Side-chain replacements in a nanobody against a YlbF family regulator

A glutamate projects from a helix between two isoleucines, placing a negative charge beside a hydrophobic patch. It belongs to the target, a YlbF family regulator from Bacillota. All structures and effects described here are computed from a model, so they are plausible but have not been measured.

Target sequence: MDNVYDIAHELARALKESEQYKHYKHMKEKVSENEDLSEMINDFQEKNMAMQTQQMLDGTPTEELISQVQSLYQIVMADPLTAQYIQAEIAFTQVVSDIYGILGEVIRVE

Starting nanobody sequence: EVQLVESGGGLVQPGGSLRLSCAASGFAFFLYNVGWFRQAPGQEREFVALISYKGGYTDYSDSAKGRFTISRDNAKNTVYLQMNSLKPEDTGVYFCAAAEHVGSIVTLGGKSYWGQGTQVTVSS

Backbone model:
């Protein structure tokens, strides 16, 4: 049986070599070079988190906040660089979530 | 089994400090935004502080600004709330809650988890 820690390091290495990781890292760097794009993405993400907070407390965010988030989303997705950054983030986090799902089957020792 | 477990609450005099911890297990905690909320007797639960999944963004209620600091250690699957200059008005049950960061896509009804809470009492 291979050493569990050696295999875990191989998984980390494979993740770093994945197209999802490389693309996300690349797009994060490209966006960070443009202050206006970075601010646009940050503003969208902050409003989205505010909406999540209201949803957790009240179950329904205000119409104003929902409208603000939807408007910012449309603006972010209209710019090729910010759109690619958002799509890359989603793809990468999905890969990580899937890996945790696989591990979760074993970790839930019942 | 998903768990969020708060600790560090207790009885403290006005002006004192407490450090709350929220330990997570059973899910990919580092993909979740985490908030602290509190509920005083007879009151609705209210927002206290928020930290993004990477730790780069924090936000505070007006009553917490300048006195409380939220931080996270993703290696330990733990979020902290350092509470300084405590006032009787800060008395309540403090809950941590985690909401999945969905890659900046607008979503409603996203998955979230709540802890059971830890009591903080500020009194002479």
């Amino acid at each position: 049986m291979d050493n569990v820690y050696d295999i875990a390091h191989e998984l980390a290495r494979a993740l770093k070599e994945s197209e999802q990781y490389k693309h996300y890292k690349h797009m994060k760097e490209k966006v960070s070079e443009n202050e206006d794009l970075s601010e646009m993405i940050n503003d969208f993400q902050e409003k989205n988190m505010a909406m999540q907070t209201q949803q957790m407390l009240d179950g329904t965010p205000t119409e104003e906040l929902i409208s603000q988030v939807q408007s910012l989303y449309q603006i972010v997705m209209a710019d090729p660089l910010t759109a690619q950054y958002i799509q890359a983030e989603i793809a990468f986090t999905q890969v990580v979530s899937d890996i945790y799902g696989i591990l979760g089957e074993v970790i839930r020792v019942e | 089994e998903v768990q969020l477990v708060e600790s560090g609450g207790g009885l403290v005099q006005p002006g004192g400090s407490l450090r709350l911890s929220c330990a997570a297990s059973g899910f990919a905690f580092f993909l979740y935004n985490v908030g602290w909320f509190r509920q005083a007797p007879g009151q609705e639960r209210e927002f206290v502080a928020l930290i993004s999944y990477k730790g780069g963004y924090t936000d505070y209620s007006d009553s917490a600004k300048g006195r409380f600091t939220i931080s996270r250690d993703n290696a330990k699957n733990t979020v902290y709330l350092q509470m300084n200059s405590l006032k009787p008005e800060d008395t309540g049950v403090y809950f941590c809650a985690a909401a999945e960061h969905v890659g900046s896509i607008v979503t409603l009804g996203g998955k979230s988890y709540w802890g059971q809470g830890t009591q903080v009492t500020v009194s002479s």

Numbering is sequential along each chain, with no antibody scheme, making that glutamate target Glu89. Each candidate is made from the parent, the best design so far, and replacements are always in the binder.

What does Y57R do in CDR2? Predicted binding is about the same, so the parent stays. The tyrosine rests against target Glu46 and Met49, whereas arginine lies against target Asn42 and hydrogen bonds to it, apparently an even trade.

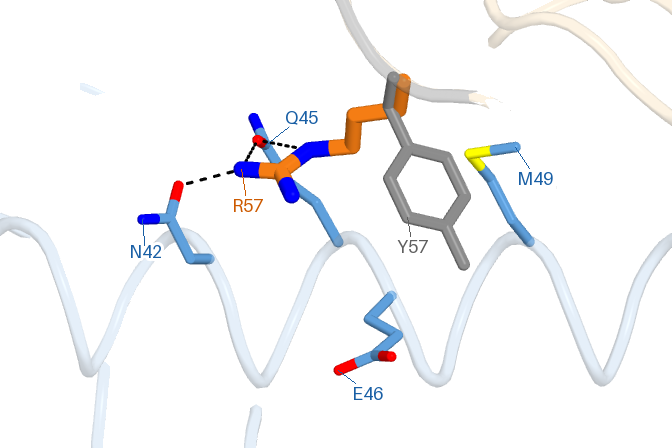
Y57R near target Asn42, Gln45, Glu46 and Met49, with the old side chain gray, the new one orange and target residues blue. Here and below, any dashes link polar atoms that lie close in one sampled model; the description keeps to bonds found in a majority of the models.

How does S52M in CDR2 fare with S104G, L108I and S112R in CDR3? The predicted effect is negative, and the candidate is dropped. In the parent, Ser52 meets target Met49, Ser104 meets target Phe44 and Ile86, Leu108 meets target Met51 and Pro61, and Ser112 grazes target Met56. The candidate cannot be placed reliably on the target, so the cause stays unclear.

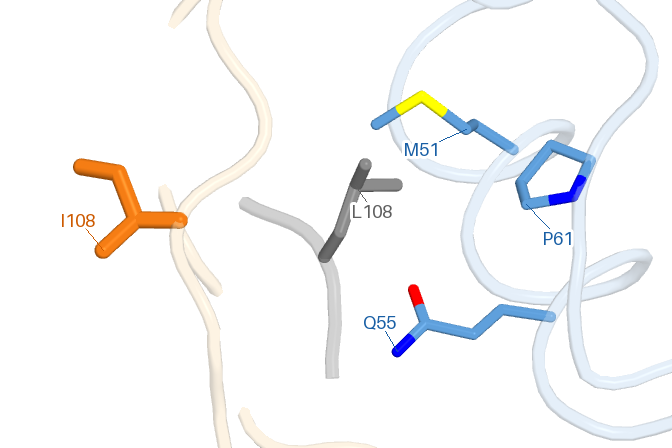
L108I, with the candidate laid onto the parent's pose, near target Met51, Gln55 and Pro61.

What follows from F30K in CDR1 with G103E in CDR3? This candidate is predicted to bind worse and is set aside. Binder Phe30 covers target Val96 and Tyr100 in the parent, while binder Gly103 skirts target Glu89 and Ile90. A new glutamate might repel the target's, but the modelled arrangement is too uncertain to show it, and the lysine may also matter.

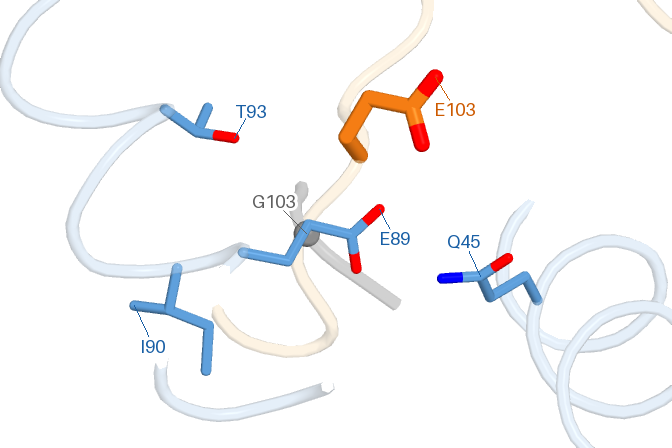
G103E near target Gln45, Glu89, Ile90 and Thr93.

What happens with S52R and S112R? The predicted effect is negative, and the parent remains. Long, charged side chains succeed small serines beside target Met49 and Met56, and no dependable pose emerges. Both candidates that enlarge binder Ser52 also carry S112R, so either position could be responsible.

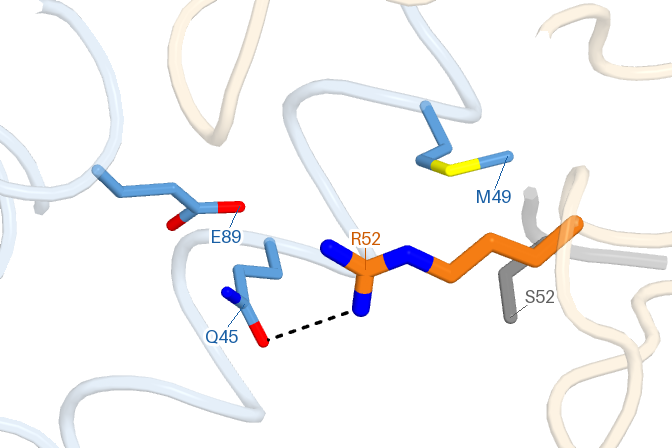
S52R near target Gln45, Met49 and Glu89.

What does S112V do alone? Its predicted effect is neutral, and it is not kept. Valine settles against target Met56, which serine only brushes, and binder Phe37 joins it. Binder Leu31 leaves target Val96, however, and binder His101 loses its hydrogen bond to target Glu89, perhaps cancelling the gain.

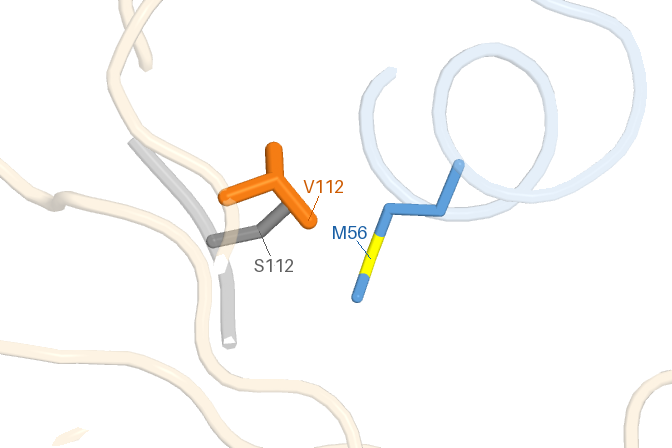
S112V beside target Met56.

How do F27M and L31F in CDR1 combine with G103Q and T107Q in CDR3? Predicted binding hardly moves, so none is retained. Binder Phe31 keeps leucine's contacts with target Thr93 and Val96 but not Ser97. The other replacements give up glancing contacts. Binder Ser104 gains a hydrogen bond to target Asn48 as binder Glu100 loses a backbone bond to target Gln52.

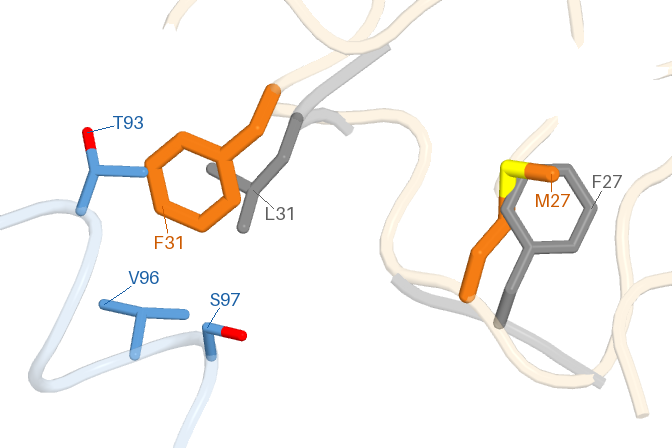
L31F and F27M, with target Thr93, Val96 and Ser97.

What comes of V102I and S104Y in CDR3? The candidate is predicted to bind about as well as the parent, which stays. Isoleucine, like valine, only grazes target Ile90. Tyrosine keeps serine's contact with target Phe44 and trades target Ile86 for packing and a hydrogen bond with Gln45, suggesting room for a ring but little reward.

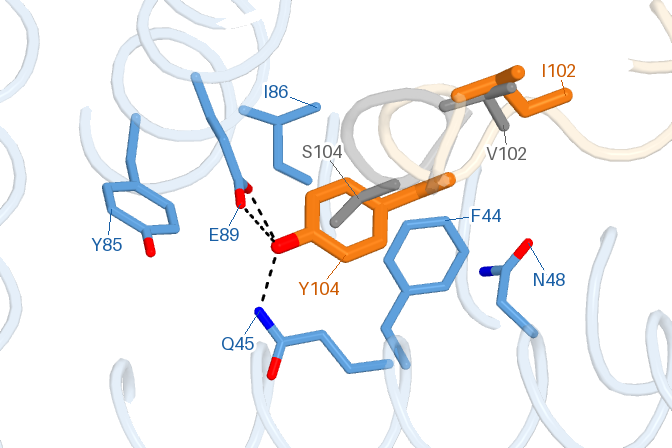
S104Y and V102I, with target Phe44, Gln45, Ile86 and Glu89.

What is the effect of L108Q in CDR3? It is predicted to be neutral, and leucine stays. The polar glutamine gives up leucine's packing against target Met51 and Pro61, and the binder shifts. Binder Leu31 moves from target Thr93 and Val96 to Tyr100, and binder Asn33 switches its hydrogen bond from target Gln52 to Thr53, which may compensate.

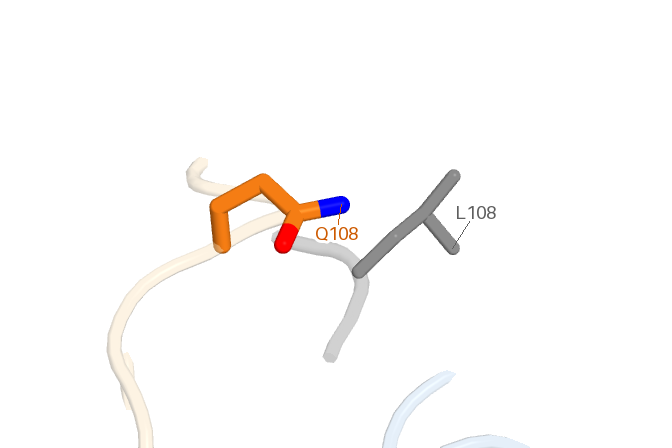
L108Q, with the parent laid onto the new pose.

How does T107I in CDR3 fare? It is predicted to bind far better and becomes the parent. Threonine lightly touches target Met51 and Gln55, whereas isoleucine makes a backbone hydrogen bond to that glutamine. Backbone bonds also form from binder Ala99 to target Gln52 and from binder Ser104 to target Glu89, which lets go of binder His101. Binder Lys54 no longer sits near the like charge of target Lys28. Since isoleucine's side chain cannot hydrogen bond, it probably helps by changing how the loop sits.

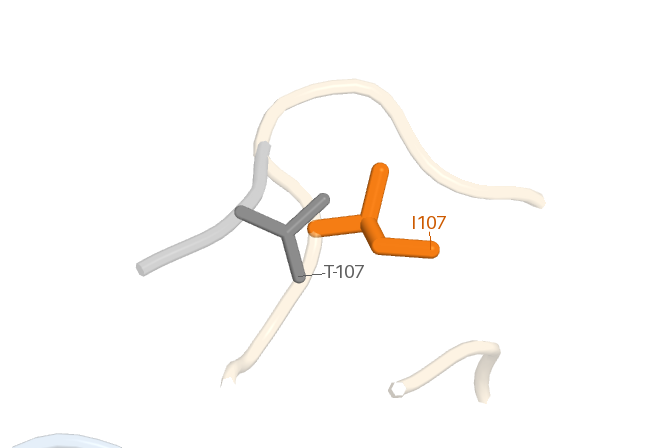
Close-up of T107I.

What does F30G do in CDR1? Predicted binding is essentially unchanged, and the parent stays. Glycine loses the ring's packing against target Val96 and Tyr100, which suggests that this hydrophobic contact contributes little.

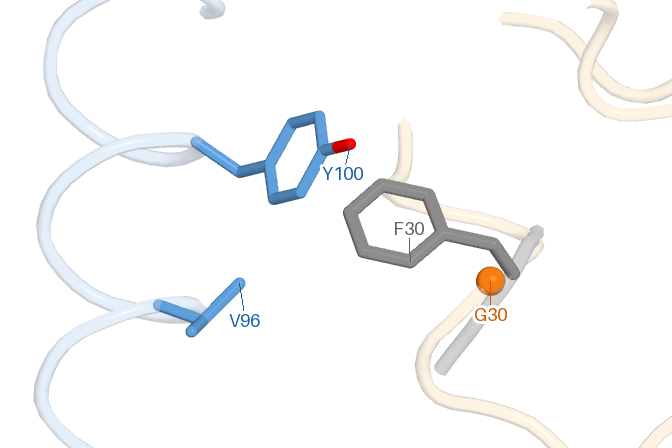
F30G beside target Val96 and Tyr100.

What if F30G, K54N, Y57R and S112V come together? The predicted effect is positive, and all four pass into the new parent. Binder Arg57 forms a salt bridge with target Glu46, hydrogen bonds to target Asn42 and lies along target Gln45 and Met49. Binder Val112 presses against target Met56, while Gly30 makes no lasting contact. In CDR2, Asn54 merely brushes target Tyr24, giving up lysine's hydrogen bond to target Tyr85 and salt bridge with Glu89. Three of these replacements are neutral alone on their respective parents and K54N is never isolated, so the credit belongs to the set.

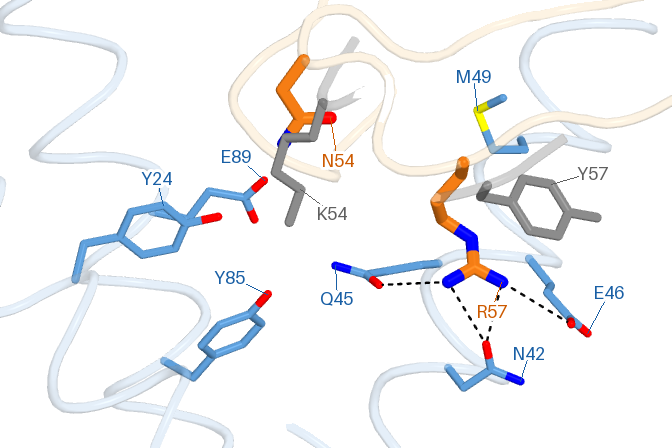
Y57R and K54N, with target Tyr24, Asn42, Glu46, Tyr85 and Glu89.

How does G103D in CDR3 compare? The candidate is predicted to bind far worse, so glycine stays. Glycine sits lightly against target Glu89 and Thr93, while aspartate brings a negative charge close to that glutamate. Binder Leu50 and Ala99 also lose target Gln52, and binder Ser52 loses target Met49. Repulsion is a likelier cause than size alone, since the G103E candidate also suffers while the one with uncharged G103Q does not.

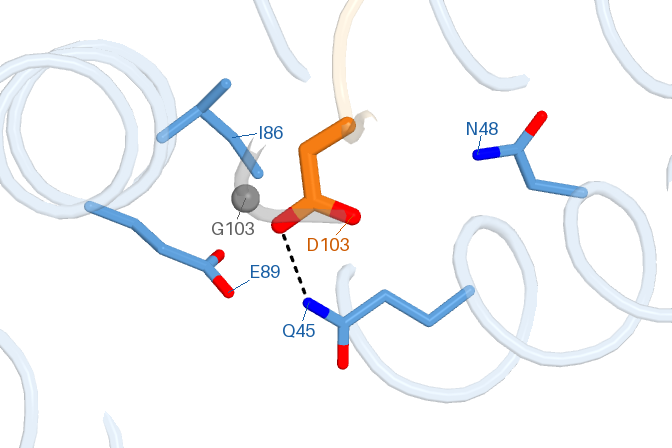
G103D, with the parent laid onto the new pose, near target Gln45, Asn48, Ile86 and Glu89.

What results from N33I in CDR1 with H101V in CDR3? The pair is predicted to bind better and is carried forward. Binder Ile33 gives up asparagine's hydrogen bond to target Gln52 but still lies against it, and also reaches target Met49. Valine, like histidine, only skims target Gln52. Elsewhere, binder Phe27, Tyr53 and Ala97 gain packing against target Gly104, Glu89 and Met56, respectively. A hydrophobic neighbour plausibly suits target Met49, though neither replacement is tested alone.

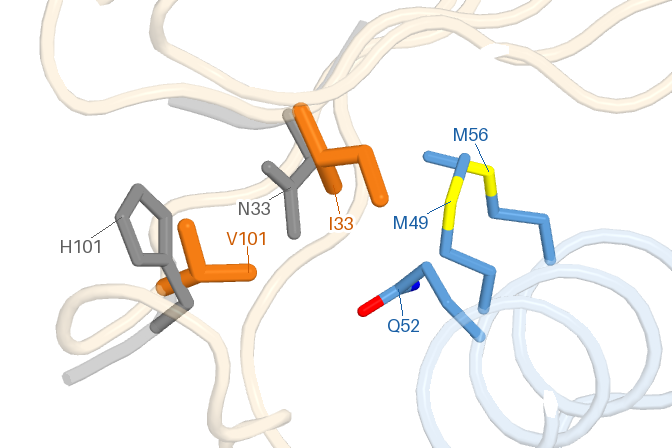
N33I and H101V, with target Met49, Gln52 and Met56.

What do Y53W in CDR2 and V102I in CDR3 do together? The predicted effect is neutral, and neither is kept. Tryptophan retains tyrosine's packing against target Glu89 and Thr93 and adds target Tyr24 and Phe92, but loses the hydrogen bond to the glutamate. Isoleucine rests on target Ile90, as valine does in this parent.

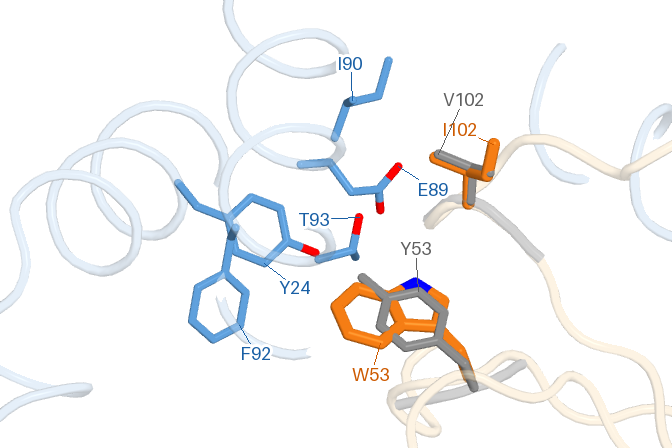
Y53W and V102I, with target Tyr24, Glu89, Ile90, Phe92 and Thr93.

And Y53W by itself? It is predicted to bind much like the parent, which stays. Tryptophan makes the same contacts without V102I, so its broader surface seems roughly to offset the lost hydrogen bond to target Glu89.

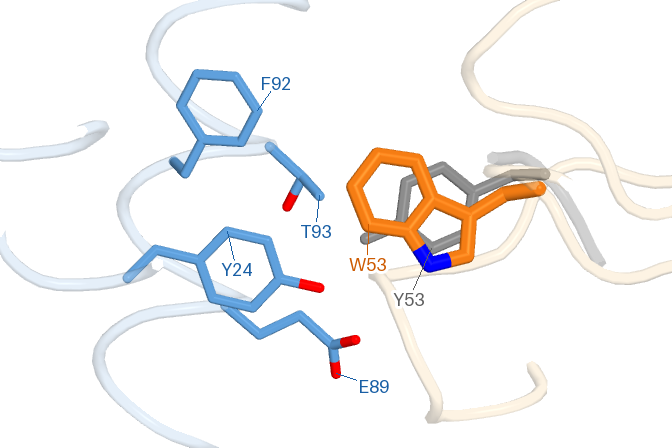
Y53W near target Tyr24, Glu89, Phe92 and Thr93.

How does CDR3 respond to V102L, S104G, I105L and V106L? The predicted effect is strongly negative, and the candidate is dropped. Binder Leu102 adds target Thr93 to its contact with Ile90, and binder Leu105 adds target Ile90 to Phe44. Binder Leu106 gains target Gln55 but loses valine's packing and backbone bond with target Asn48. Binder Gly104 exchanges serine's hydrogen bonds to target Gln45 and Glu89 for backbone bonds to target Asn48 and Gln52. Adding glycine and removing beta-branched side chains may loosen the loop, but no single replacement can be blamed.

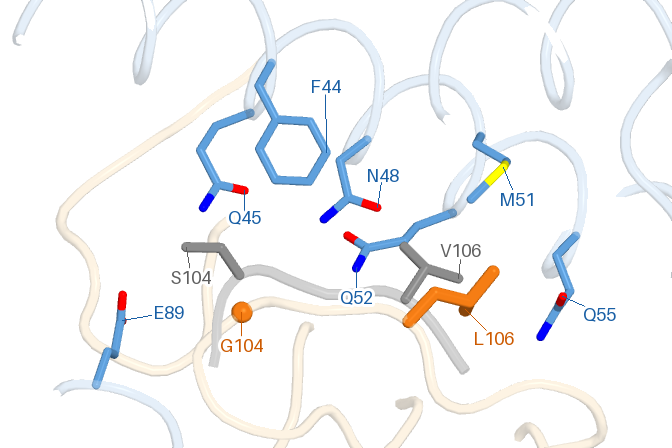
V106L and S104G, with target Gln45, Asn48, Met51, Gln52, Gln55 and Glu89.

The best design overall carries F30G, N33I, K54N, Y57R, H101V, T107I and S112V. It is predicted to bind far better than the start, with a confidently modelled interface.

Final sequence: EVQLVESGGGLVQPGGSLRLSCAASGFAFGLYIVGWFRQAPGQEREFVALISYNGGRTDYSDSAKGRFTISRDNAKNTVYLQMNSLKPEDTGVYFCAAAEVVGSIVILGGKVYWGQGTQVTVSS

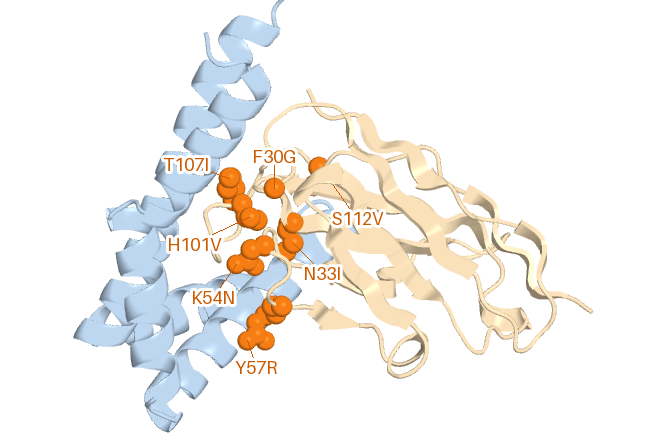
The whole final complex, with the target pale blue, the binder pale orange and side chains that differ from the start as orange spheres.

The predictions favor a binder that covers this target's hydrophobic helical surface and hydrogen bonds to the polar residues within it. Binder Phe37, Ala97, Val112 and Trp114 surround target Met56, binder Ile33 and Leu50 cover target Met49, and binder Phe27, Ala28 and Leu31 meet target Tyr100. Among polar contacts, the favored design pairs binder Arg57 with target Glu46 and offers target Glu89 the hydroxyls of binder Tyr53 and Ser104.

In CDR3, the predictions favor isoleucine over threonine at binder position 107, the clearest single gain, within a loop that makes backbone bonds to target Asn48, Gln55 and Glu89. They show little need for a ring at binder position 30 and no reward for extra bulk at 53 or 104. They disfavor an acidic side chain at binder position 103 most clearly. With less certainty, because these replacements come only in groups, they also disfavor long side chains at binder position 52, arginine at 112, glycine at 104, and leucines at 102, 105 and 106.